Antibody substitutions against a DUF6894 domain-containing protein from Microvirga

Target sequence: MPRYFFDTHDGTRFTRDDKGKELKDLEAAKAEAKKALPDIVKDEVSDGDRRAFVVIVKDEAVRPILRVTLSLNVETLSQGSTEAAR

Starting antibody Fv, numbered sequentially along each chain: VH: QVQLVQSGAEVKKPGASVKVSCETSGYNSRKYSISWVRQAPGHGLEWMGWILPYFDTTNYAQKLQGRVTMTTDTSTSTAYMELRSLRSDDTAVYYCARGRVFSQTLAYWGQGTLVTVSS VL: DIQMTQSPSSVSASVGDRVTITCRASQGISNYLAWFQHKPGKAPKLLIYAASSLQSGVPSRFSGSGSGTDFTLTISSLQPEDFATYYCQQYYSNPLTFGQGTRLEIK

A model of the two together, with the target as the first chain:
Amino acid sequence: MPRYFFDTHDGTRFTRDDKGKELKDLEAAKAEAKKALPDIVKDEVSDGDRRAFVVIVKDEAVRPILRVTLSLNVETLSQGSTEAAR
Amino acid sequence: QVQLVQSGAEVKKPGASVKVSCETSGYNSRKYSISWVRQAPGHGLEWMGWILPYFDTTNYAQKLQGRVTMTTDTSTSTAYMELRSLRSDDTAVYYCARGRVFSQTLAYWGQGTLVTVSS
Amino acid sequence: DIQMTQSPSSVSASVGDRVTITCRASQGISNYLAWFQHKPGKAPKLLIYAASSLQSGVPSRFSGSGSGTDFTLTISSLQPEDFATYYCQQYYSNPLTFGQGTRLEIK
Repeated sequence: MPRYFFDTHDGTRFTRDDKGKELKDLEAAKAEAKKALPDIVKDEVSDGDRRAFVVIVKDEAVRPILRVTLSLNVETLSQGSTEAAR
Repeated sequence: QVQLVQSGAEVKKPGASVKVSCETSGYNSRKYSISWVRQAPGHGLEWMGWILPYFDTTNYAQKLQGRVTMTTDTSTSTAYMELRSLRSDDTAVYYCARGRVFSQTLAYWGQGTLVTVSS
Repeated sequence: DIQMTQSPSSVSASVGDRVTITCRASQGISNYLAWFQHKPGKAPKLLIYAASSLQSGVPSRFSGSGSGTDFTLTISSLQPEDFATYYCQQYYSNPLTFGQGTRLEIK
């Protein structure tokens, strides 16, 4: 089976996957990342008003082939921007 | 409740290998990282590396690259750290610690495993 | 590697005293700093993360401050159970690194 690598980052801290995981195909690698990311970040996502969590999937040639992002953005709307009012 | 329970103390000769286990409970072991940290007598804490079971991701301290292997068995919720080609300066207490994946905050620790390397 | 330098190496203090321990990083680490308490025969205990956030279950007499390269742990009124060795630790980049420790002893 092909081997895929799953690098993680949050915009500041980056961690390279040095081992990888054998998965049937790209669709399996995508499904793994989509399932894992919400599970992993559930307890981390509430810290702060702007958080992004990213998994980069790489193939055996160590080429990035997918980016999977989960983000939380909180915007205060009490006074709106002048551009929004236009 | 989150618990990390490590295997018992070991005495090894130089050149041998040691494999320390860390059995986890009270949480889904796939969702969090396990770091391994050691403390030699009279020294501070030294991070050895970590593993994330979900992707089987590992990252080792460069000083230990080539001598250390970290693995997990998700069916038993157990993490393992194997250190090979032991030297006397590998005598230390070895800890496993659970961390969050992105922030790496080490909030939960095993009780420690003393590994003594002597001839 | 990011080196973490603590000061002082040891402190002798009495119950009720205010104690301040500092930690300096060899490069900017934003707020990716934790403080640990370590007693002989026990595992390290997380006190502070994100430079200033108090870990659940940790008494409010512990506080942290700083960002970038300079960080401080403060114990506002020492208790008998606070005599231990304290470590700062950066988690900005791998390898995760600890300060050399500050031993807090009873006077």

All structures here are computed, and every verdict on whether binding rises, falls or holds is a prediction rather than a measurement.

1. Heavy-chain Y54F and T58I in CDR-H2, with light-chain S93Y in CDR-L3, rank about level with the parent sequence, here the starting antibody. Heavy-chain F54 gives up tyrosine's hydrogen bond to target D39 and packs against helical K35 and A36. Heavy-chain I58 loses a backbone hydrogen bond to target D18, while light-chain Y93, like the serine, only grazes target R13. None is kept.

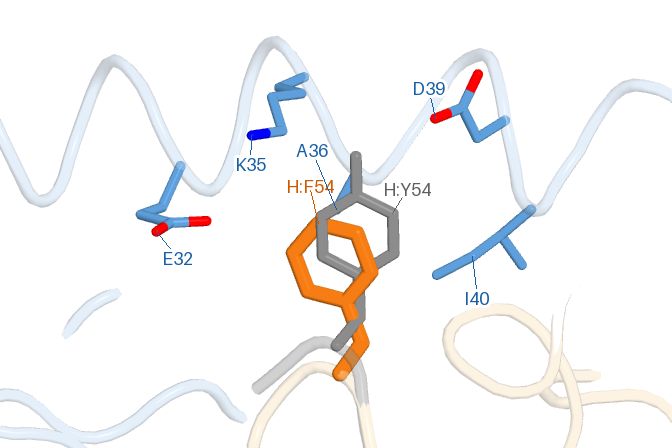
Heavy-chain Y54F beside target K35, A36 and D39, with the old side chain gray, the new one orange and target residues blue. Each close-up shows one of several predicted models, with close polar atoms joined by dashes; the text goes by what most predictions agree on, which may be fewer bonds.

2. Heavy-chain T58G alone leaves the ranking essentially unchanged. The hydrogen bond to target D18 joins two backbones, and glycine still makes it, so the threonine side chain appears dispensable. The parent sequence stays.

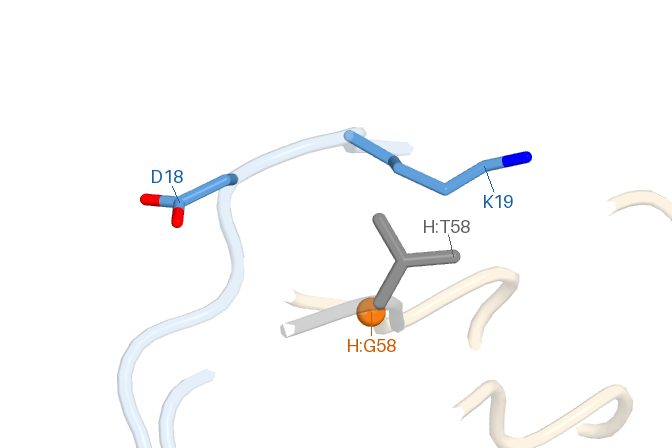
Heavy-chain T58G near target D18 and K19.

3. With heavy-chain K31R and S33L in CDR-H1 and V101F in CDR-H3, the design ranks much as before. Heavy-chain R31 adds a salt bridge to target D39 but approaches the like-charged K42. Heavy-chain F101 retains valine's contacts with target I40 and E44 and also reaches T8 on a strand. Heavy-chain position 33 has no steady contact either way. The set is not adopted.

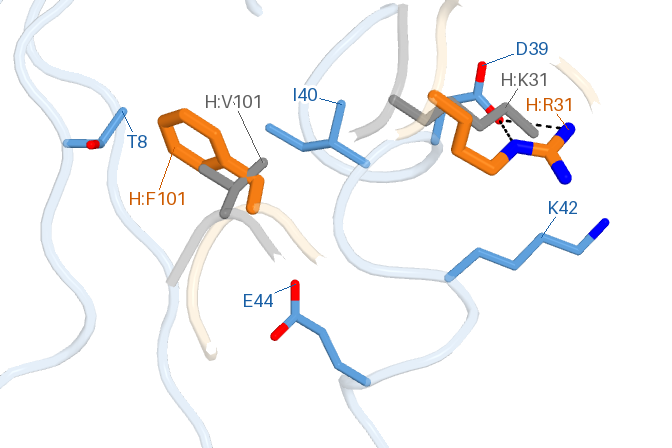
Heavy-chain V101F and K31R with target T8, D39, I40, K42 and E44.

4. Heavy-chain V101P and T105P, both in CDR-H3, rank far worse, and no reliable complex is predicted. Heavy-chain V101 packs on target I40 and hydrogen-bonds to E44 through its backbone, whereas heavy-chain T105 has no steady contact. Proline lacks a backbone NH and restricts loop shape, so either substitution could be disruptive. Both are discarded.

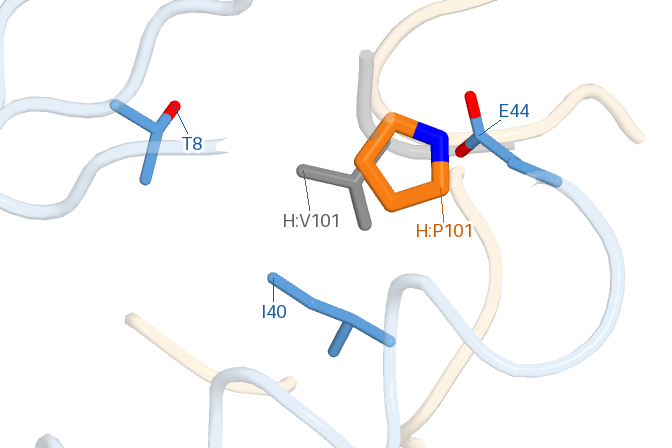
Heavy-chain V101P near target T8, I40 and E44.

5. Pairing heavy-chain K31R with V101Y ranks better. Heavy-chain R31 again forms its salt bridge with target D39. Heavy-chain Y101 packs on target T8 and I40, keeps the backbone bond to E44 and adds a hydrogen bond to T8, although heavy-chain Y54 loses its bonds to target K21 and D39. Comparison with trial 3 suggests that the new hydroxyl helps, but that trial also carried heavy-chain S33L. Both substitutions enter the parent sequence.

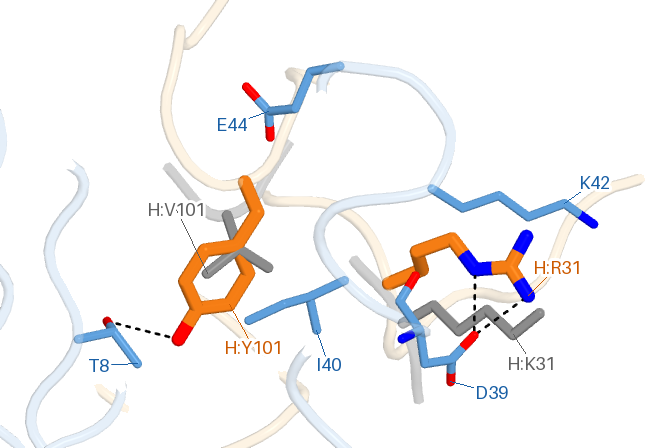
Heavy-chain V101Y and K31R with target T8, D39, I40, K42 and E44.

6. Heavy-chain Y32K, Y54L and F55R together rank far worse, yielding no dependable pose. In the parent sequence, heavy-chain Y32 hydrogen-bonds to target D43, heavy-chain Y54 lies against target A36, D39 and I40, and heavy-chain F55 covers target F6, T8 and A36. Removing three rings and putting a charge on a largely nonpolar patch plausibly undoes the fit. None is retained.

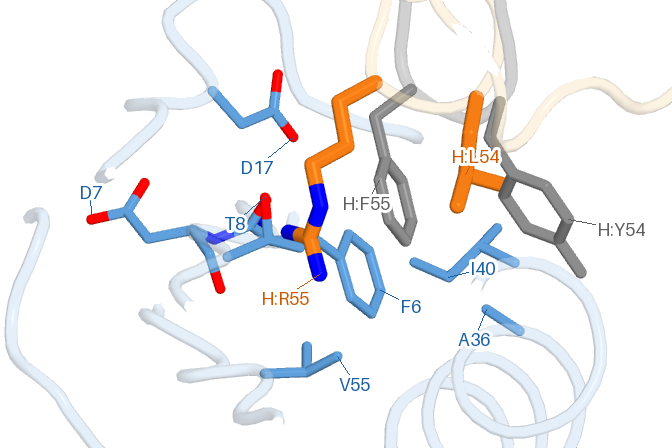
Heavy-chain F55R and Y54L, laid onto the parent pose, near target F6, T8, A36 and I40.

7. The single substitution light-chain Y92L, in CDR-L3, ranks better and joins the parent sequence. Tyrosine and leucine both pack on T12 in a target loop. The smaller side chain may sit there more comfortably, but the contacts do not explain the gain.

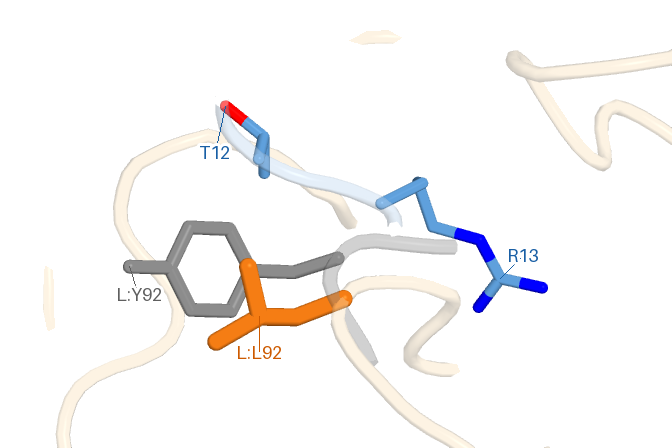
Light-chain Y92L beside target T12 and R13.

8. Heavy-chain Y32N and Y101G give a design that ranks far worse. Heavy-chain N32 loses tyrosine's packing and hydrogen bond with target D43. Heavy-chain G101 loses target T8 and only brushes I40 and E44. Both positions probably benefit from a side chain with more reach, though their shares of the loss cannot be separated. The parent sequence stands.

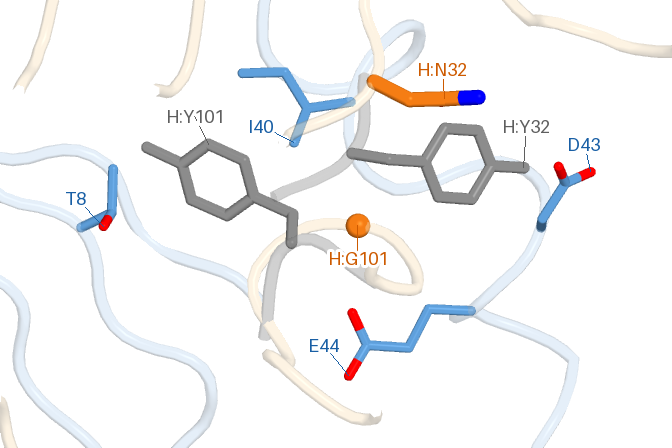
Heavy-chain Y101G and Y32N with target T8, I40, D43 and E44.

9. Heavy-chain Y54R with F55L ranks worse. Heavy-chain R54 preserves the packing on the target helix and adds salt bridges to E32 and D39, while heavy-chain L55 still touches target F6 and A36 but loses T8. Exposed salt bridges compete with water and may not repay the loss of two aromatic rings. The pair is dropped.

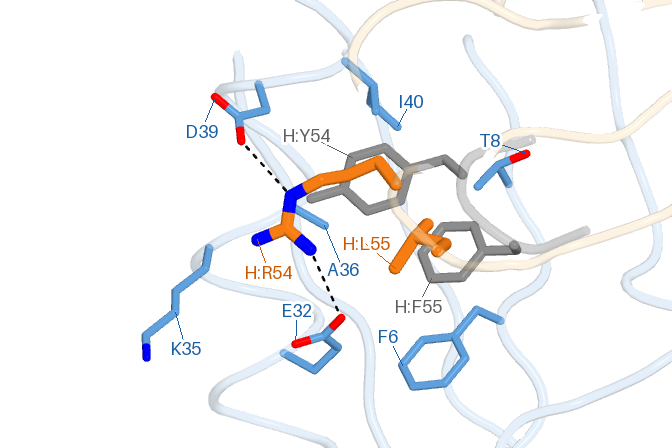
Heavy-chain Y54R and F55L with target F6, T8, E32, A36 and D39.

10. Heavy-chain F102D, alone in CDR-H3, ranks far worse, and the complex can no longer be placed with confidence. The phenylalanine nestles between the target's strand residues T8, H9 and F53 and its helical I40, V41 and E44. Aspartate removes that hydrophobic packing and would put a negative charge near target D10 and E44. Phenylalanine stays, apparently as an anchor.

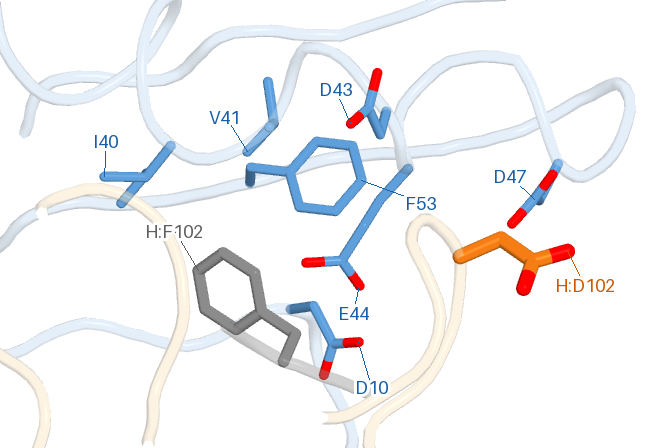
Heavy-chain F102D, laid onto the parent pose, near target D10, I40, V41, E44 and F53.

11. The combination of heavy-chain Y54F and CDR-H3 R100P ranks worse. Heavy-chain F54 still packs along the target helix. Heavy-chain P100 touches target E44 but loses arginine's salt bridge to D47 and hydrogen bond to the D43 backbone, and neighboring heavy-chain Y101 lets go of target T8. Since Y54F was tolerated in trial 1, proline is the likelier cause. Neither is kept.

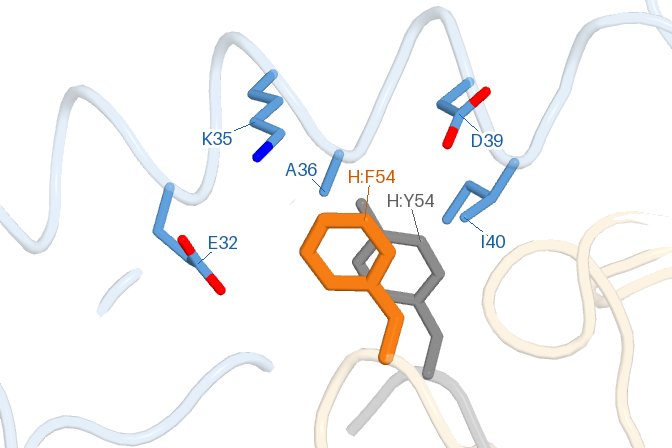
Heavy-chain Y54F beside target E32, K35, A36, D39 and I40.

12. Heavy-chain W50E and D56E in CDR-H2, plus light-chain L92E, rank worse. Heavy-chain E50 trades packing on target T15 for a salt bridge to R13, and heavy-chain E56 preserves the salt bridge to target K19. Light-chain E92 scarcely reaches target T12, and heavy-chain Y101 again loses target T8. The lost packing seems to outweigh the new charge pairing, and the set is left behind.

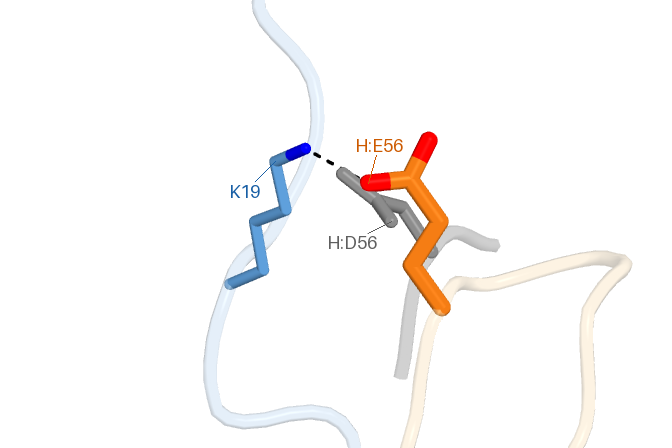
Heavy-chain D56E beside target K19.

13. Heavy-chain N28S and S33L in CDR-H1, with light-chain L96W in CDR-L3, rank better. None of the new side chains contacts the target steadily, and the old ones at most grazed it. Elsewhere, heavy-chain Y54 regains its hydrogen bond to target D39. Target R13 gains a hydrogen bond from heavy-chain Q104 and packing from light-chain Y32, while losing its bond to light-chain N94. The benefit may come indirectly through loop positioning. All three pass into the parent sequence.

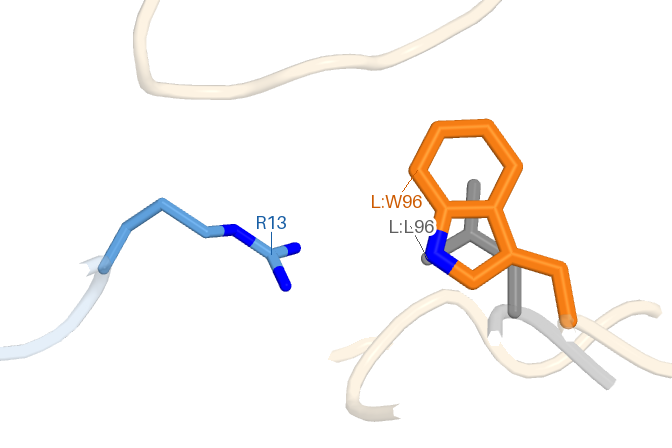
Light-chain L96W near target R13.

14. Heavy-chain Y32H together with D56F ranks far worse. Heavy-chain H32 keeps the hydrogen bond to target D43. Heavy-chain F56 still packs on target K19 but cannot form aspartate's salt bridge, and heavy-chain R31 loses a bond to the backbone of target D39. The missing charge pair is a plausible cause, though it is not tested alone. Both are set aside.

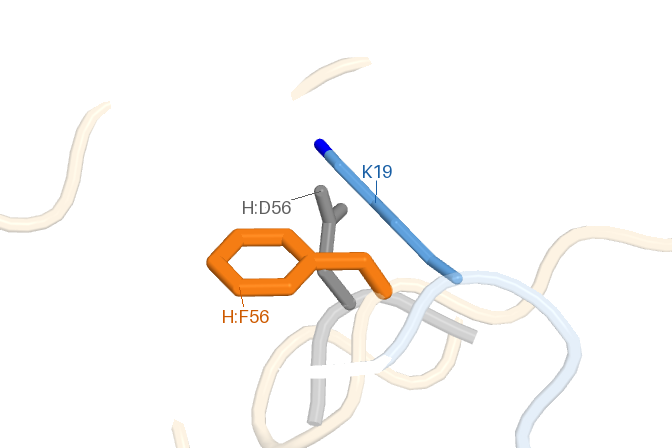
Heavy-chain D56F beside target K19.

15. With heavy-chain Y101R and S103K in CDR-H3, the design ranks far worse and has no credible pose. In the parent sequence both positions hydrogen-bond to target E44 through their backbones, and the tyrosine ring rests on target T8 and I40. Despite the acidic surroundings, two long, charged side chains probably fit this close approach poorly. The parent sequence is unchanged.

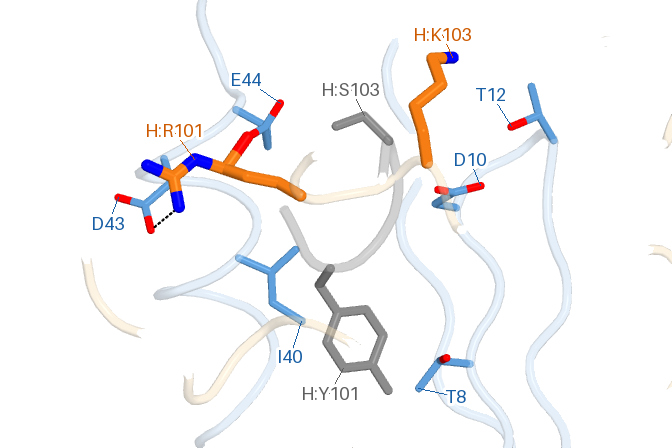
Heavy-chain Y101R and S103K with target T8, D10, I40, D43 and E44.

16. Heavy-chain Y54F and Y101F, with light-chain Y91F in CDR-L3, rank far worse. Light-chain F91 keeps its backbone bond to target R13, but heavy-chain F54 and F101 lose their hydrogen bonds to target D39 and T8, respectively. Each heavy-chain phenylalanine appeared earlier in a level-ranking design, so the hydroxyls may matter jointly or in this newer background, or light-chain Y91 may have an unseen role. The tyrosines stay.

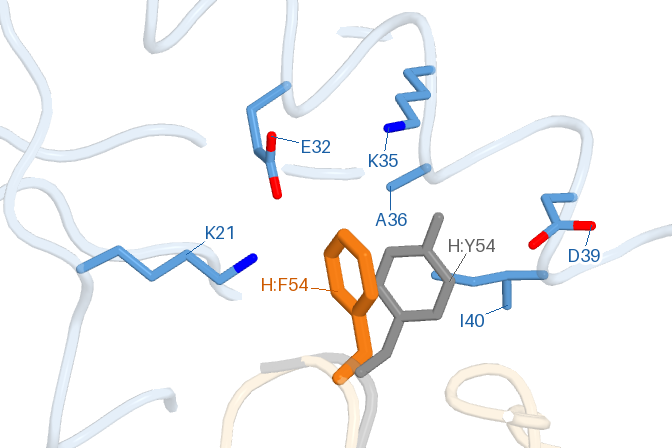
Heavy-chain Y54F beside target E32, A36, D39 and I40.

17. Heavy-chain Y54L and CDR-H3 Q104E, with light-chain L92D, rank far worse, leaving the pose unresolved. Leucine cannot reproduce heavy-chain Y54's hydrogen bond to target D39. Heavy-chain Q104 and light-chain L92 both hydrogen-bond to target R13 in the parent sequence, the latter through its backbone. Acids there might seem complementary, but they are costly to remove from water, and the target has acidic residues nearby. No single cause is established, and none is kept.

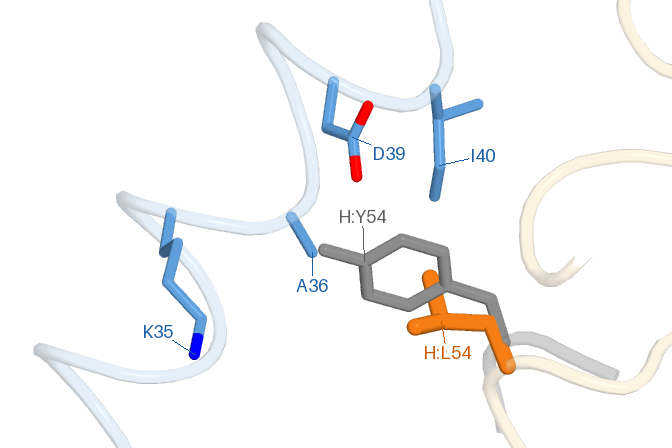
Heavy-chain Y54L, laid onto the parent pose, near target K35, A36, D39 and I40.

The best design is that of trial 13, which ranks far better than the start and has a confidently predicted interface. It carries heavy-chain N28S, K31R, S33L and V101Y and light-chain Y92L and L96W.

Final sequence: VH: QVQLVQSGAEVKKPGASVKVSCETSGYSSRRYLISWVRQAPGHGLEWMGWILPYFDTTNYAQKLQGRVTMTTDTSTSTAYMELRSLRSDDTAVYYCARGRYFSQTLAYWGQGTLVTVSS VL: DIQMTQSPSSVSASVGDRVTITCRASQGISNYLAWFQHKPGKAPKLLIYAASSLQSGVPSRFSGSGSGTDFTLTISSLQPEDFATYYCQQYLSNPWTFGQGTRLEIK

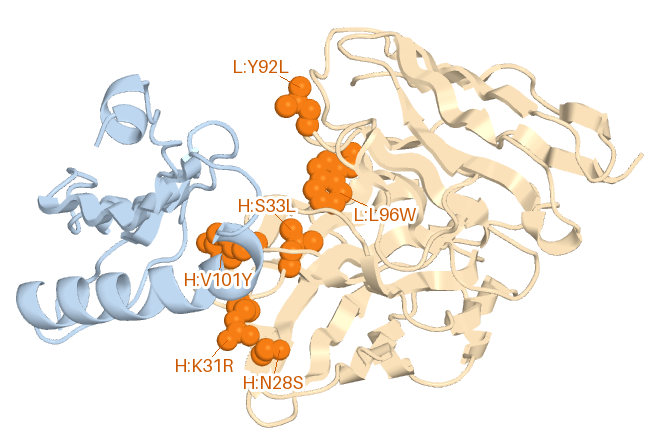
The final complex, with the target pale blue, the antibody pale orange and side chains that differ from the start as orange spheres.

The predictions favor aromatic side chains where the target's helix meets its strands. Heavy-chain F102 has the clearest support, packing on target I40, V41 and F53. Heavy-chain F55 covers target F6 and A36, while tyrosines at heavy-chain 54 and 101 combine packing with hydrogen bonds to target D39 and T8.

Around this core, the favored design pairs heavy-chain R31 with target D39, heavy-chain R100 with target D47, and heavy-chain D56 with target K19. Heavy-chain Y32 hydrogen-bonds to target D43, and the CDR-H3 backbone holds target E44. By the target's T12 and R13 loop, the predictions prefer leucine at light-chain 92 and retain neutral glutamine at heavy-chain 104.

They disfavor prolines in CDR-H3, charged or tiny replacements for the central rings, removing several tyrosine hydroxyls at once, and added acids around target R13, although most of this evidence comes from combined substitutions. A new salt bridge that comes at the expense of packing is not predicted to improve binding here.